User: The target is a DUF982 domain-containing protein from the Rhizobium/Agrobacterium group: MSVVVTTSASWRAPVLIRIGFGSSEAVRSPSEALDYLVERWPREVGDHHKIALHKCLVATTGAIPVEVAREAFISAAIEAYVLA

The starting antibody Fv, numbered sequentially along each chain: VH: QVQLVQSGAEVKKPGASVKVSCKASGYTFGYYFIHWVRQAPGQGLEWMGETFTPTGTTTYNEKFKGKATMTRDTSTSTAYMELSSLRSEDTAVYYCTILDLSGSFKFYWGQGTLVTVSS VL: DIVMTQTPLSLSVTPGQPASISCRSSQSFEDHLDFILLEWYLQKPGQSPKLLIYKVSNRASGVPDRFSGSGSGTDFTLKISRVEAEDVGVYYCFQGTHSPSTFGQGTKLEIK

In silico complex, binder last:
Amino acid sequence: MSVVVTTSASWRAPVLIRIGFGSSEAVRSPSEALDYLVERWPREVGDHHKIALHKCLVATTGAIPVEVAREAFISAAIEAYVLA
Amino acid sequence: QVQLVQSGAEVKKPGASVKVSCKASGYTFGYYFIHWVRQAPGQGLEWMGETFTPTGTTTYNEKFKGKATMTRDTSTSTAYMELSSLRSEDTAVYYCTILDLSGSFKFYWGQGTLVTVSS
Amino acid sequence: DIVMTQTPLSLSVTPGQPASISCRSSQSFEDHLDFILLEWYLQKPGQSPKLLIYKVSNRASGVPDRFSGSGSGTDFTLKISRVEAEDVGVYYCFQGTHSPSTFGQGTKLEIK
């Protein structure tokens, strides 16, 4: 079986983030997290940002459990001061 | 397999500029950090800066701010580093490297570009 | 900026004997979720640097099993169980975890 997984697998619990002064936003999967990590992340690129990108990318292929990517995303969100 | 091919050696006079290119190929999809590293003759390796290729965001080693300008062209998968106001102490081999975020999470290196600055 | 300090700066080793190179960082590295982008490179005379070890302890493709990496926190080690003539060159540790990324100053290995 190919390891290319097309599932929309979601985290058991979303991660709440706030970028800037707007409302908090719920991030529910590694795929959604990548959109934030690439398009909407604070300008300073941090160490945990690199790891979160990597873990979320490989989680979308099914190579690692999605909850591992969630942990990495939380670490990046803490580093970037966006965890709500 | 990721491959990085850099532009050829350059000989420049003091005060000139040089633009080194680094073309990445052999990948299907990936997010990259492209780094530039220099090595002056007889010296060690020195990190100059990095570019996050999806956004073009660049972080410079403070030593090279104002000397180096790092850019990228995503349509050609090519990174560039321009060195301005060249001096003899800018003579070095300049390497590009990339961090492959979608694979084994390790760095791949170009072959290096020798820039010689002489009067 | 994180300073990576290598010791020794020079090694002279009899073929077949072990060698060990230390790399100490000025800040501790968190060993969680494979966060440690700690690499070892060999630059043979006249060549570009070649990756030996990535993420502290993983051998790169084609690297002999006589090379091993280990460490945590601030202390990292490259070991060569049996030095061969082809191992001559300068060894660098590198950290890419923290920006700016930094290299150690290099360790020159020679054959006695």

Model: All structures and binding effects here are computed predictions, not measurements.

User: Are VH leucine 101 to arginine, serine 102 to glutamate and phenylalanine 105 to leucine, with VL threonine 97 to valine, predicted to be beneficial, detrimental or neutral?

Model: Detrimental, and no reliable pose emerges. Originally VH Leu101 and Phe105 lie against target Leu53, Ile51 and His54. Introducing charges beside this largely nonpolar patch may be costly.

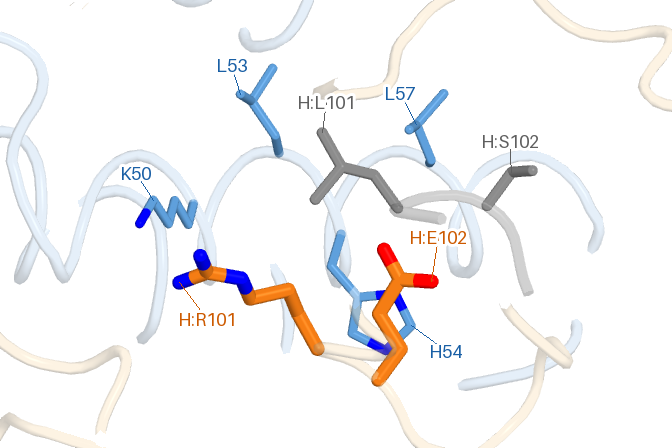
VH Arg101 and Glu102 overlaid on the earlier pose near Leu53 and His54, with old side chains gray, new ones orange and target residues blue. These views use one predicted model apiece and draw its polar contacts as dashes; the text counts only contacts that most of the models share.

User: Do VL aspartate 34 to glutamine and threonine 97 to serine improve predicted binding?

Model: No, they are roughly neutral. Both positions look peripheral: VL Gln34 loses faint contact with target Ile51 and Lys55, while Ser97 still grazes target Asp47.

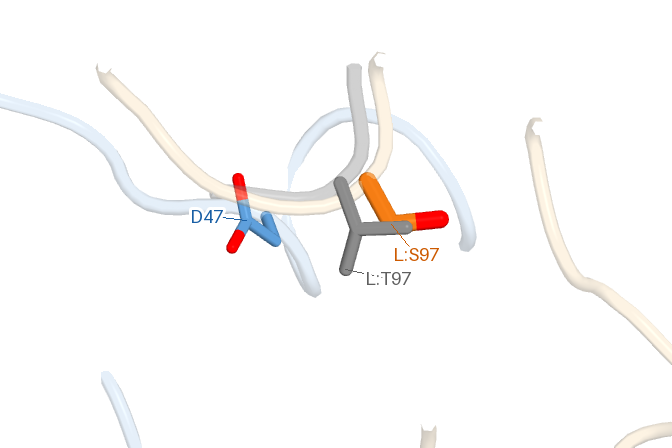
VL threonine 97 to serine beside target Asp47.

User: Explain what VH phenylalanines 33 and 52 to leucine, with VL glutamate 30 to isoleucine and threonine 97 to aspartate, do to binding.

Model: They leave predicted binding about unchanged. VH Leu33 loses the ring's packing on target Val45, Lys50 and Leu53, but VH Leu52 reaches Val45 and VL Ile30 meets target His48 and Ile51, perhaps compensating. The starting design stays.

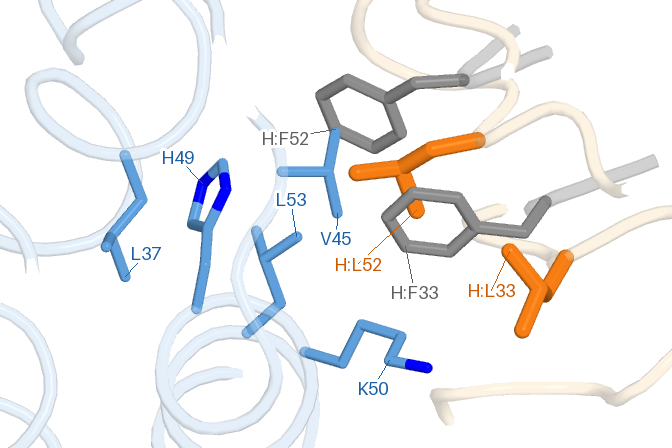
VH Leu33 and Leu52 near target Val45, Lys50 and Leu53.

User: Do VH glutamate 50 to lysine and VL serine 99 to glycine tend to improve or spoil binding?

Model: They are predicted to spoil it badly, leaving no dependable pose. VH Glu50 forms a salt bridge with target Lys50, so reversing its charge plausibly brings repulsion. Glycine may also loosen the VL backbone that bonds to target Asp47.

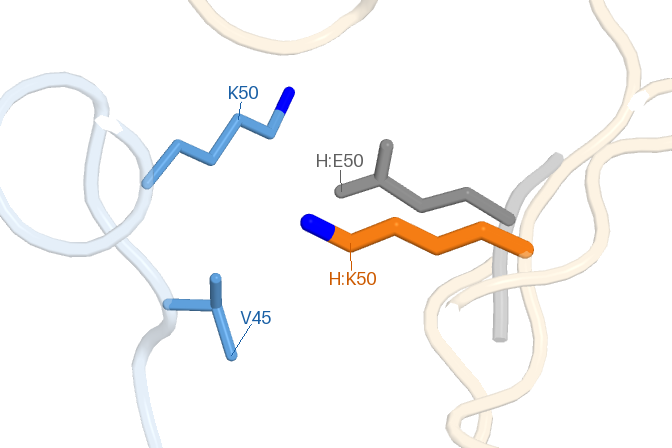
VH glutamate 50 to lysine, overlaid on the earlier pose near target Val45 and Lys50.

User: With VH threonine 55 to asparagine, threonine 57 to phenylalanine and leucine 99 to phenylalanine, plus VL histidine 32 to methionine, is affinity gained or lost?

Model: Predicted affinity rises greatly, making this the best design so far. Where the threonines only brushed the target, VH Asn55 hydrogen-bonds to target Val38's backbone and Phe57 rests against target Arg43. VL Met32 trades a hydrogen bond to target Glu71 for packing on Ile51. VH Phe99 makes no lasting contact. Individual contributions cannot be separated.

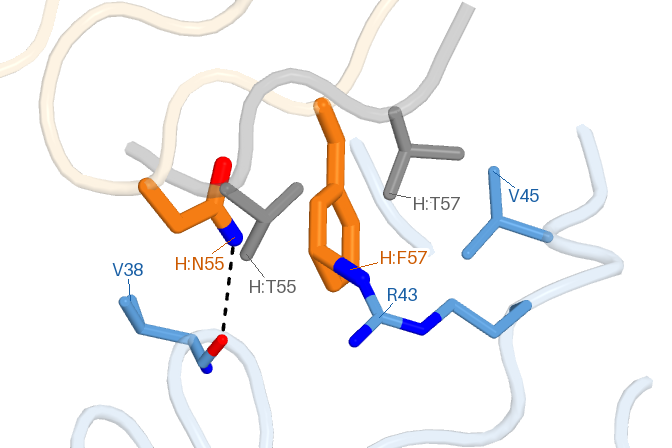
VH Asn55 and Phe57 near target Val38, Arg43 and Val45.

User: How would you label VH phenylalanine 33 to glutamate and proline 54 to leucine, with VL aspartate 31 to glutamine and phenylalanine 35 to isoleucine?

Model: Strongly detrimental in the prediction, with no trustworthy pose. Both lost rings lay against target Lys50, and VL Phe35 also covered target Ile51 and His54. Their removal probably matters more than the other, marginal positions.

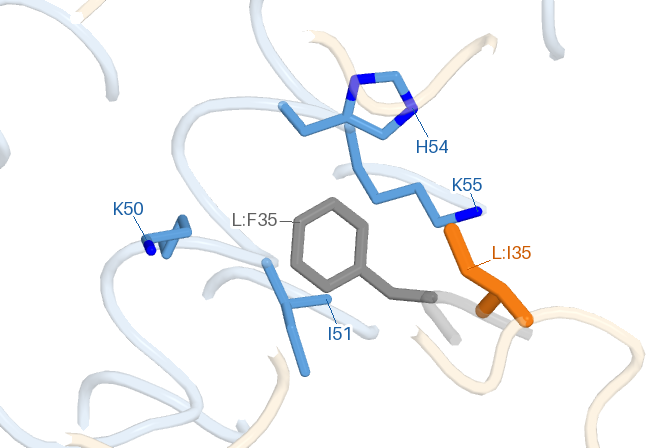
VL phenylalanine 35 to isoleucine, overlaid on the earlier pose near target Lys50, Ile51 and His54.

User: Do VH serine 104 to leucine and VL serine 99 to threonine improve binding?

Model: Yes, by prediction, and this becomes the best design so far. VH Leu104 reaches target His54, which the serine did not, although VH Phe105 loses that contact. VL Thr99 keeps the backbone hydrogen bond to target Asp47 and adds another through its side chain.

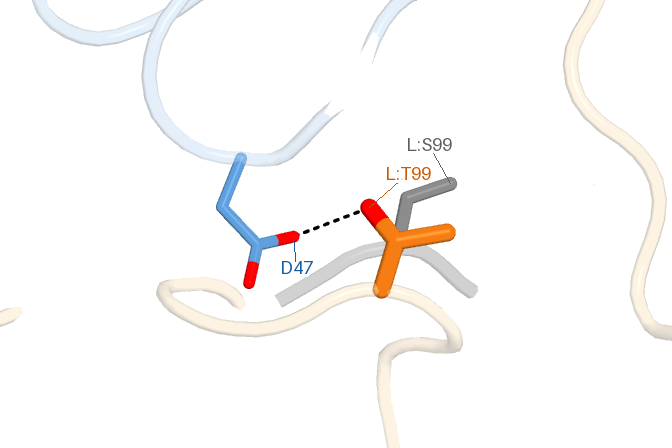
VL serine 99 to threonine beside target Asp47.

User: What do VH asparagine 55 to serine and leucine 101 to methionine do?

Model: They severely impair predicted binding. VH Ser55, perhaps too short, loses the hydrogen bond to target Val38. VH Met101 holds target Lys50 and His54 but misses Leu53, and several contacts elsewhere disappear.

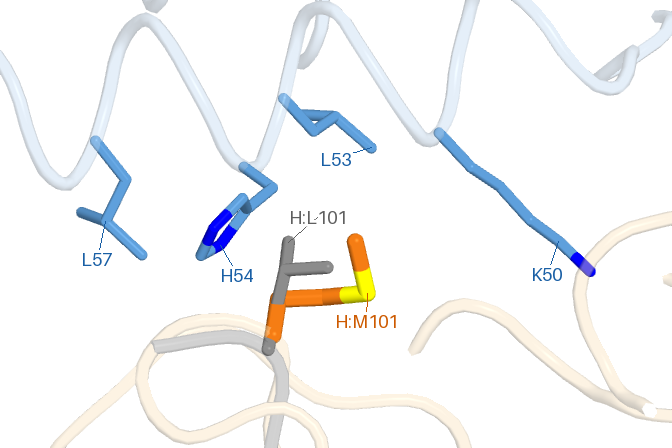
VH leucine 101 to methionine near target Lys50, Leu53 and His54.

User: Would VH threonine 59 to serine and VL threonine 97 to leucine improve or spoil binding?

Model: They are expected to spoil it. VH position 59 still only skims target Val45. VL Leu97 gains packing on target Asp47 and Ile51, but VL Thr99 loses both hydrogen bonds to Asp47, apparently a poor trade.

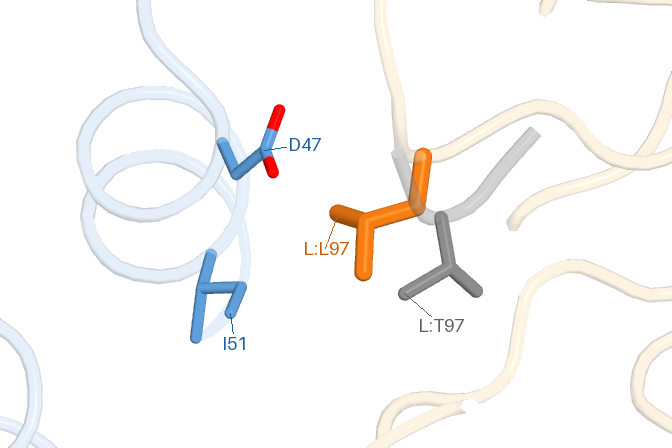
VL threonine 97 to leucine beside target Asp47 and Ile51.

User: Does the design with VH serine 102 to leucine and leucine 104 to aspartate gain or lose affinity?

Model: Neither; predicted affinity is about the same. VH Leu102 turns glancing contact with target Leu57 and Val58 into packing, while Asp104 lets go of target His54. The effects may cancel, and neither edit is kept.

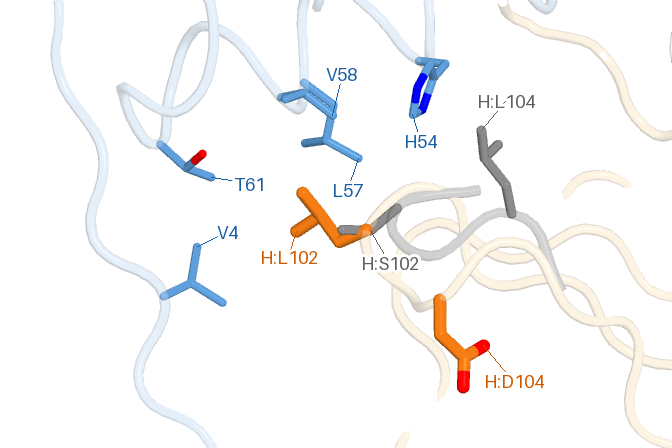
VH Leu102 and Asp104 near target His54, Leu57 and Val58.

User: Choose a label for VH phenylalanine 52 to leucine with VL leucine 33 to glutamate, aspartate 34 to phenylalanine and histidine 98 to arginine.

Model: Strongly detrimental, as modelled, and the pose moves. VL Glu33 abandons leucine's packing on target Ile51, Glu71 and Ala72, possibly repelled by Glu71. VL Arg98 loses histidine's hydrogen bond to target Asp47. VH Leu52 retains target Leu53, and VL Phe34 finds target Val68.

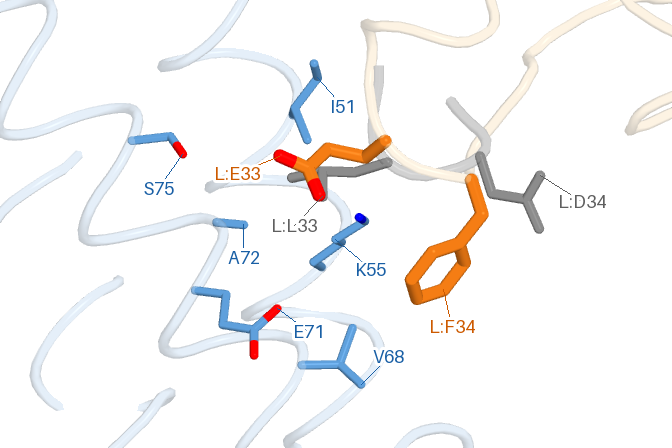
VL Glu33 and Phe34 near target Ile51, Val68 and Glu71.

User: Is binding improved by VH phenylalanine 33 to glutamine and phenylalanine 57 to tryptophan, with VL leucine 33 to tryptophan and aspartate 34 to glutamate?

Model: No, predicted binding worsens. Both tryptophans preserve their predecessors' contacts, and VL Glu34 remains marginal. VH Gln33, however, scarcely reaches target Lys50, and the VH Glu50 salt bridge disappears. A ring at VH 33 may help position that lysine.

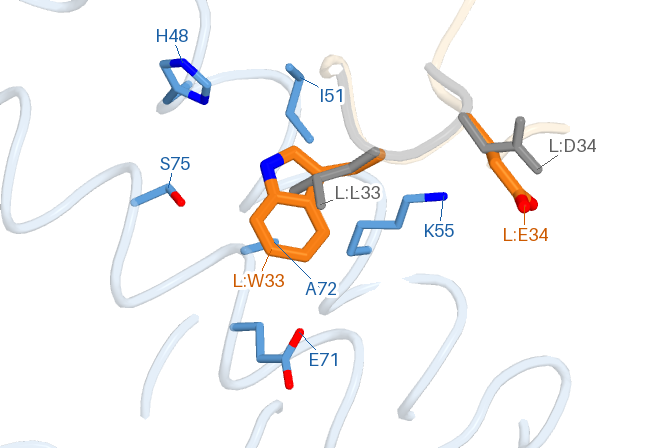
VL Trp33 and Glu34 near target Ile51, Lys55 and Glu71.

User: Explain the effect of VH phenylalanine 52 to alanine and VL threonine 99 to lysine.

Model: They sharply impair predicted binding, and the pose becomes uncertain. Alanine is probably too small to cover target Leu53. Lysine removes the hydroxyl that bonded to target Asp47 and puts positive charge near target Lys50.

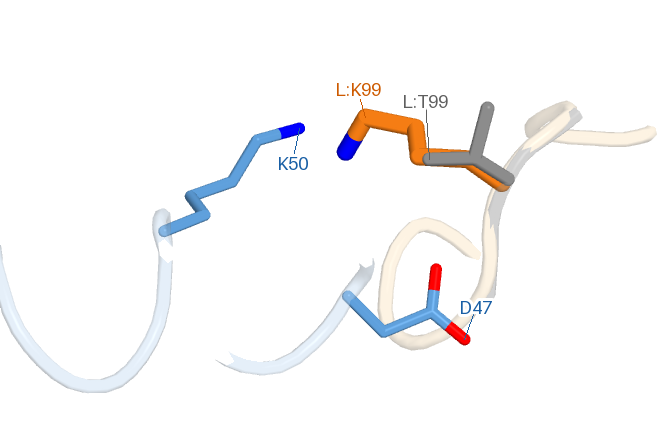
VL threonine 99 to lysine, overlaid on the earlier pose near target Asp47 and Lys50.

User: Do VH tyrosine 31 to leucine and leucine 104 to phenylalanine, with VL leucine 33 to arginine and phenylalanine 35 to serine, help or spoil binding?

Model: They spoil it greatly in the prediction. VH Leu31 loses target Leu57, and VH Phe104 and VL Arg33 lose their hold entirely. VL Ser35 gains a hydrogen bond to target Lys55 but releases Lys50 and His54. So much lost packing probably outweighs that bond.

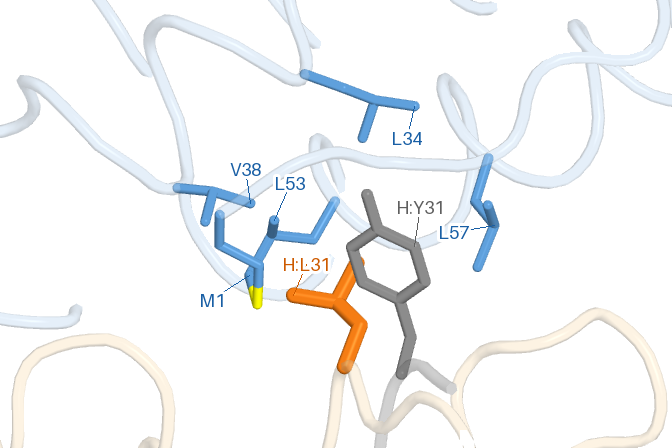
VH tyrosine 31 to leucine near target Val38 and Leu57.

User: Is affinity gained or lost with VH phenylalanine 33 to tyrosine and serine 102 to leucine?

Model: Predicted affinity is gained, and this is now the best design so far. VH Tyr33 keeps a ring against target Lys50. VH Leu102 again covers target Leu57 and Val58, this time with VH Leu104 retained. That nonpolar match is a likely contributor, though the tyrosine may help too.

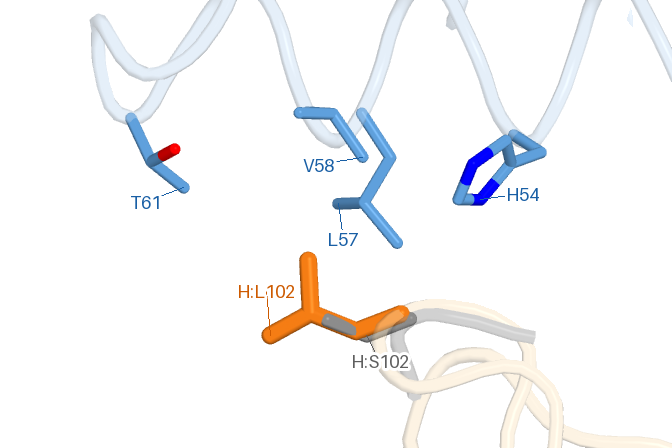
VH serine 102 to leucine near target Leu57 and Val58.

User: Are VH leucine 104 to serine and VL threonine 97 to serine beneficial, detrimental or neutral?

Model: Strongly detrimental, by prediction. VH Ser104 loses target His54, and several VL contacts fade. Since VL Ser97 appeared in an earlier neutral design, losing the leucine is the likelier cause.

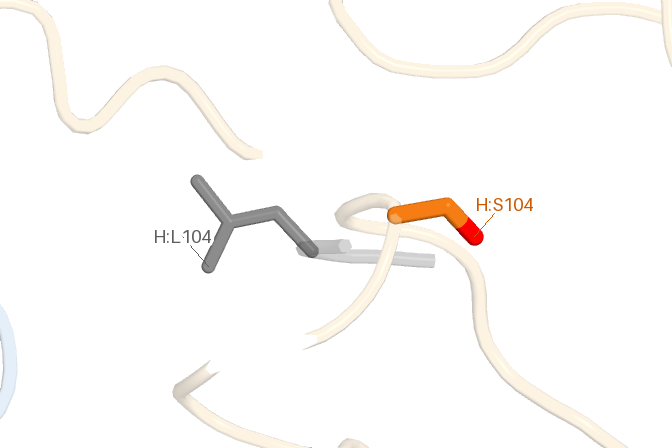
VH leucine 104 to serine, with the old binder overlaid on the new pose and no target residue close enough to draw.

User: Do VH leucine 101 to glutamine and VL phenylalanine 35 to threonine improve binding?

Model: No, predicted binding is far worse. VH Gln101 loses packing on target Leu53 and His54, plus the backbone hydrogen bond to His54. VL Thr35, like serine, bonds to target Lys55 but releases Lys50 and His54. Polar side chains seem ill-suited to both positions.

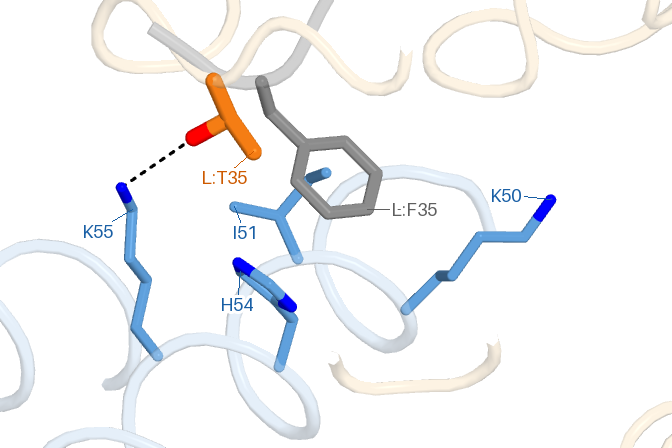
VL phenylalanine 35 to threonine near target Lys50, Ile51, His54 and Lys55.

User: Which design is best overall, and what does this target want?

Model: The best carries VH Tyr33, Asn55, Phe57, Phe99, Leu102 and Leu104 with VL Met32 and Thr99. It has a confidently modelled interface and is predicted to bind far better than the start: VH: QVQLVQSGAEVKKPGASVKVSCKASGYTFGYYYIHWVRQAPGQGLEWMGETFTPNGFTTYNEKFKGKATMTRDTSTSTAYMELSSLRSEDTAVYYCTIFDLLGLFKFYWGQGTLVTVSS VL: DIVMTQTPLSLSVTPGQPASISCRSSQSFEDMLDFILLEWYLQKPGQSPKLLIYKVSNRASGVPDRFSGSGSGTDFTLKISRVEAEDVGVYYCFQGTHTPSTFGQGTKLEIK

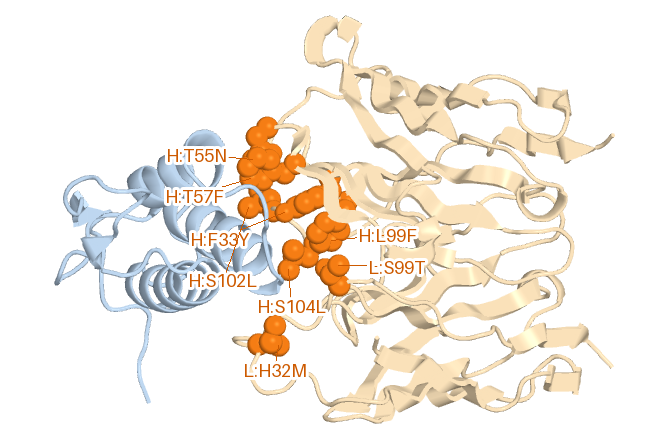
The final complex, with the target pale blue, the binder pale orange and changed side chains as orange spheres.

The predictions favor nonpolar coverage of the target helix from Lys50 to Val58: leucines at VH 101, 102 and 104, rings at VH 31, 33 and 52 and VL 35, and hydrophobic residues at VL 32 and 33. An aromatic at VH 57 covers the target loop around Arg43.

They also favor a few polar anchors: VH Glu50 to target Lys50, VH Asn55 to target Val38's backbone, and VL His98 and Thr99 to target Asp47. Because edits came in groups, each preference is an inference, but the pattern argues against charged or small polar residues at the packing positions, positive charge facing target Lys50, and added bulk at the expense of the Asp47 hydrogen bonds.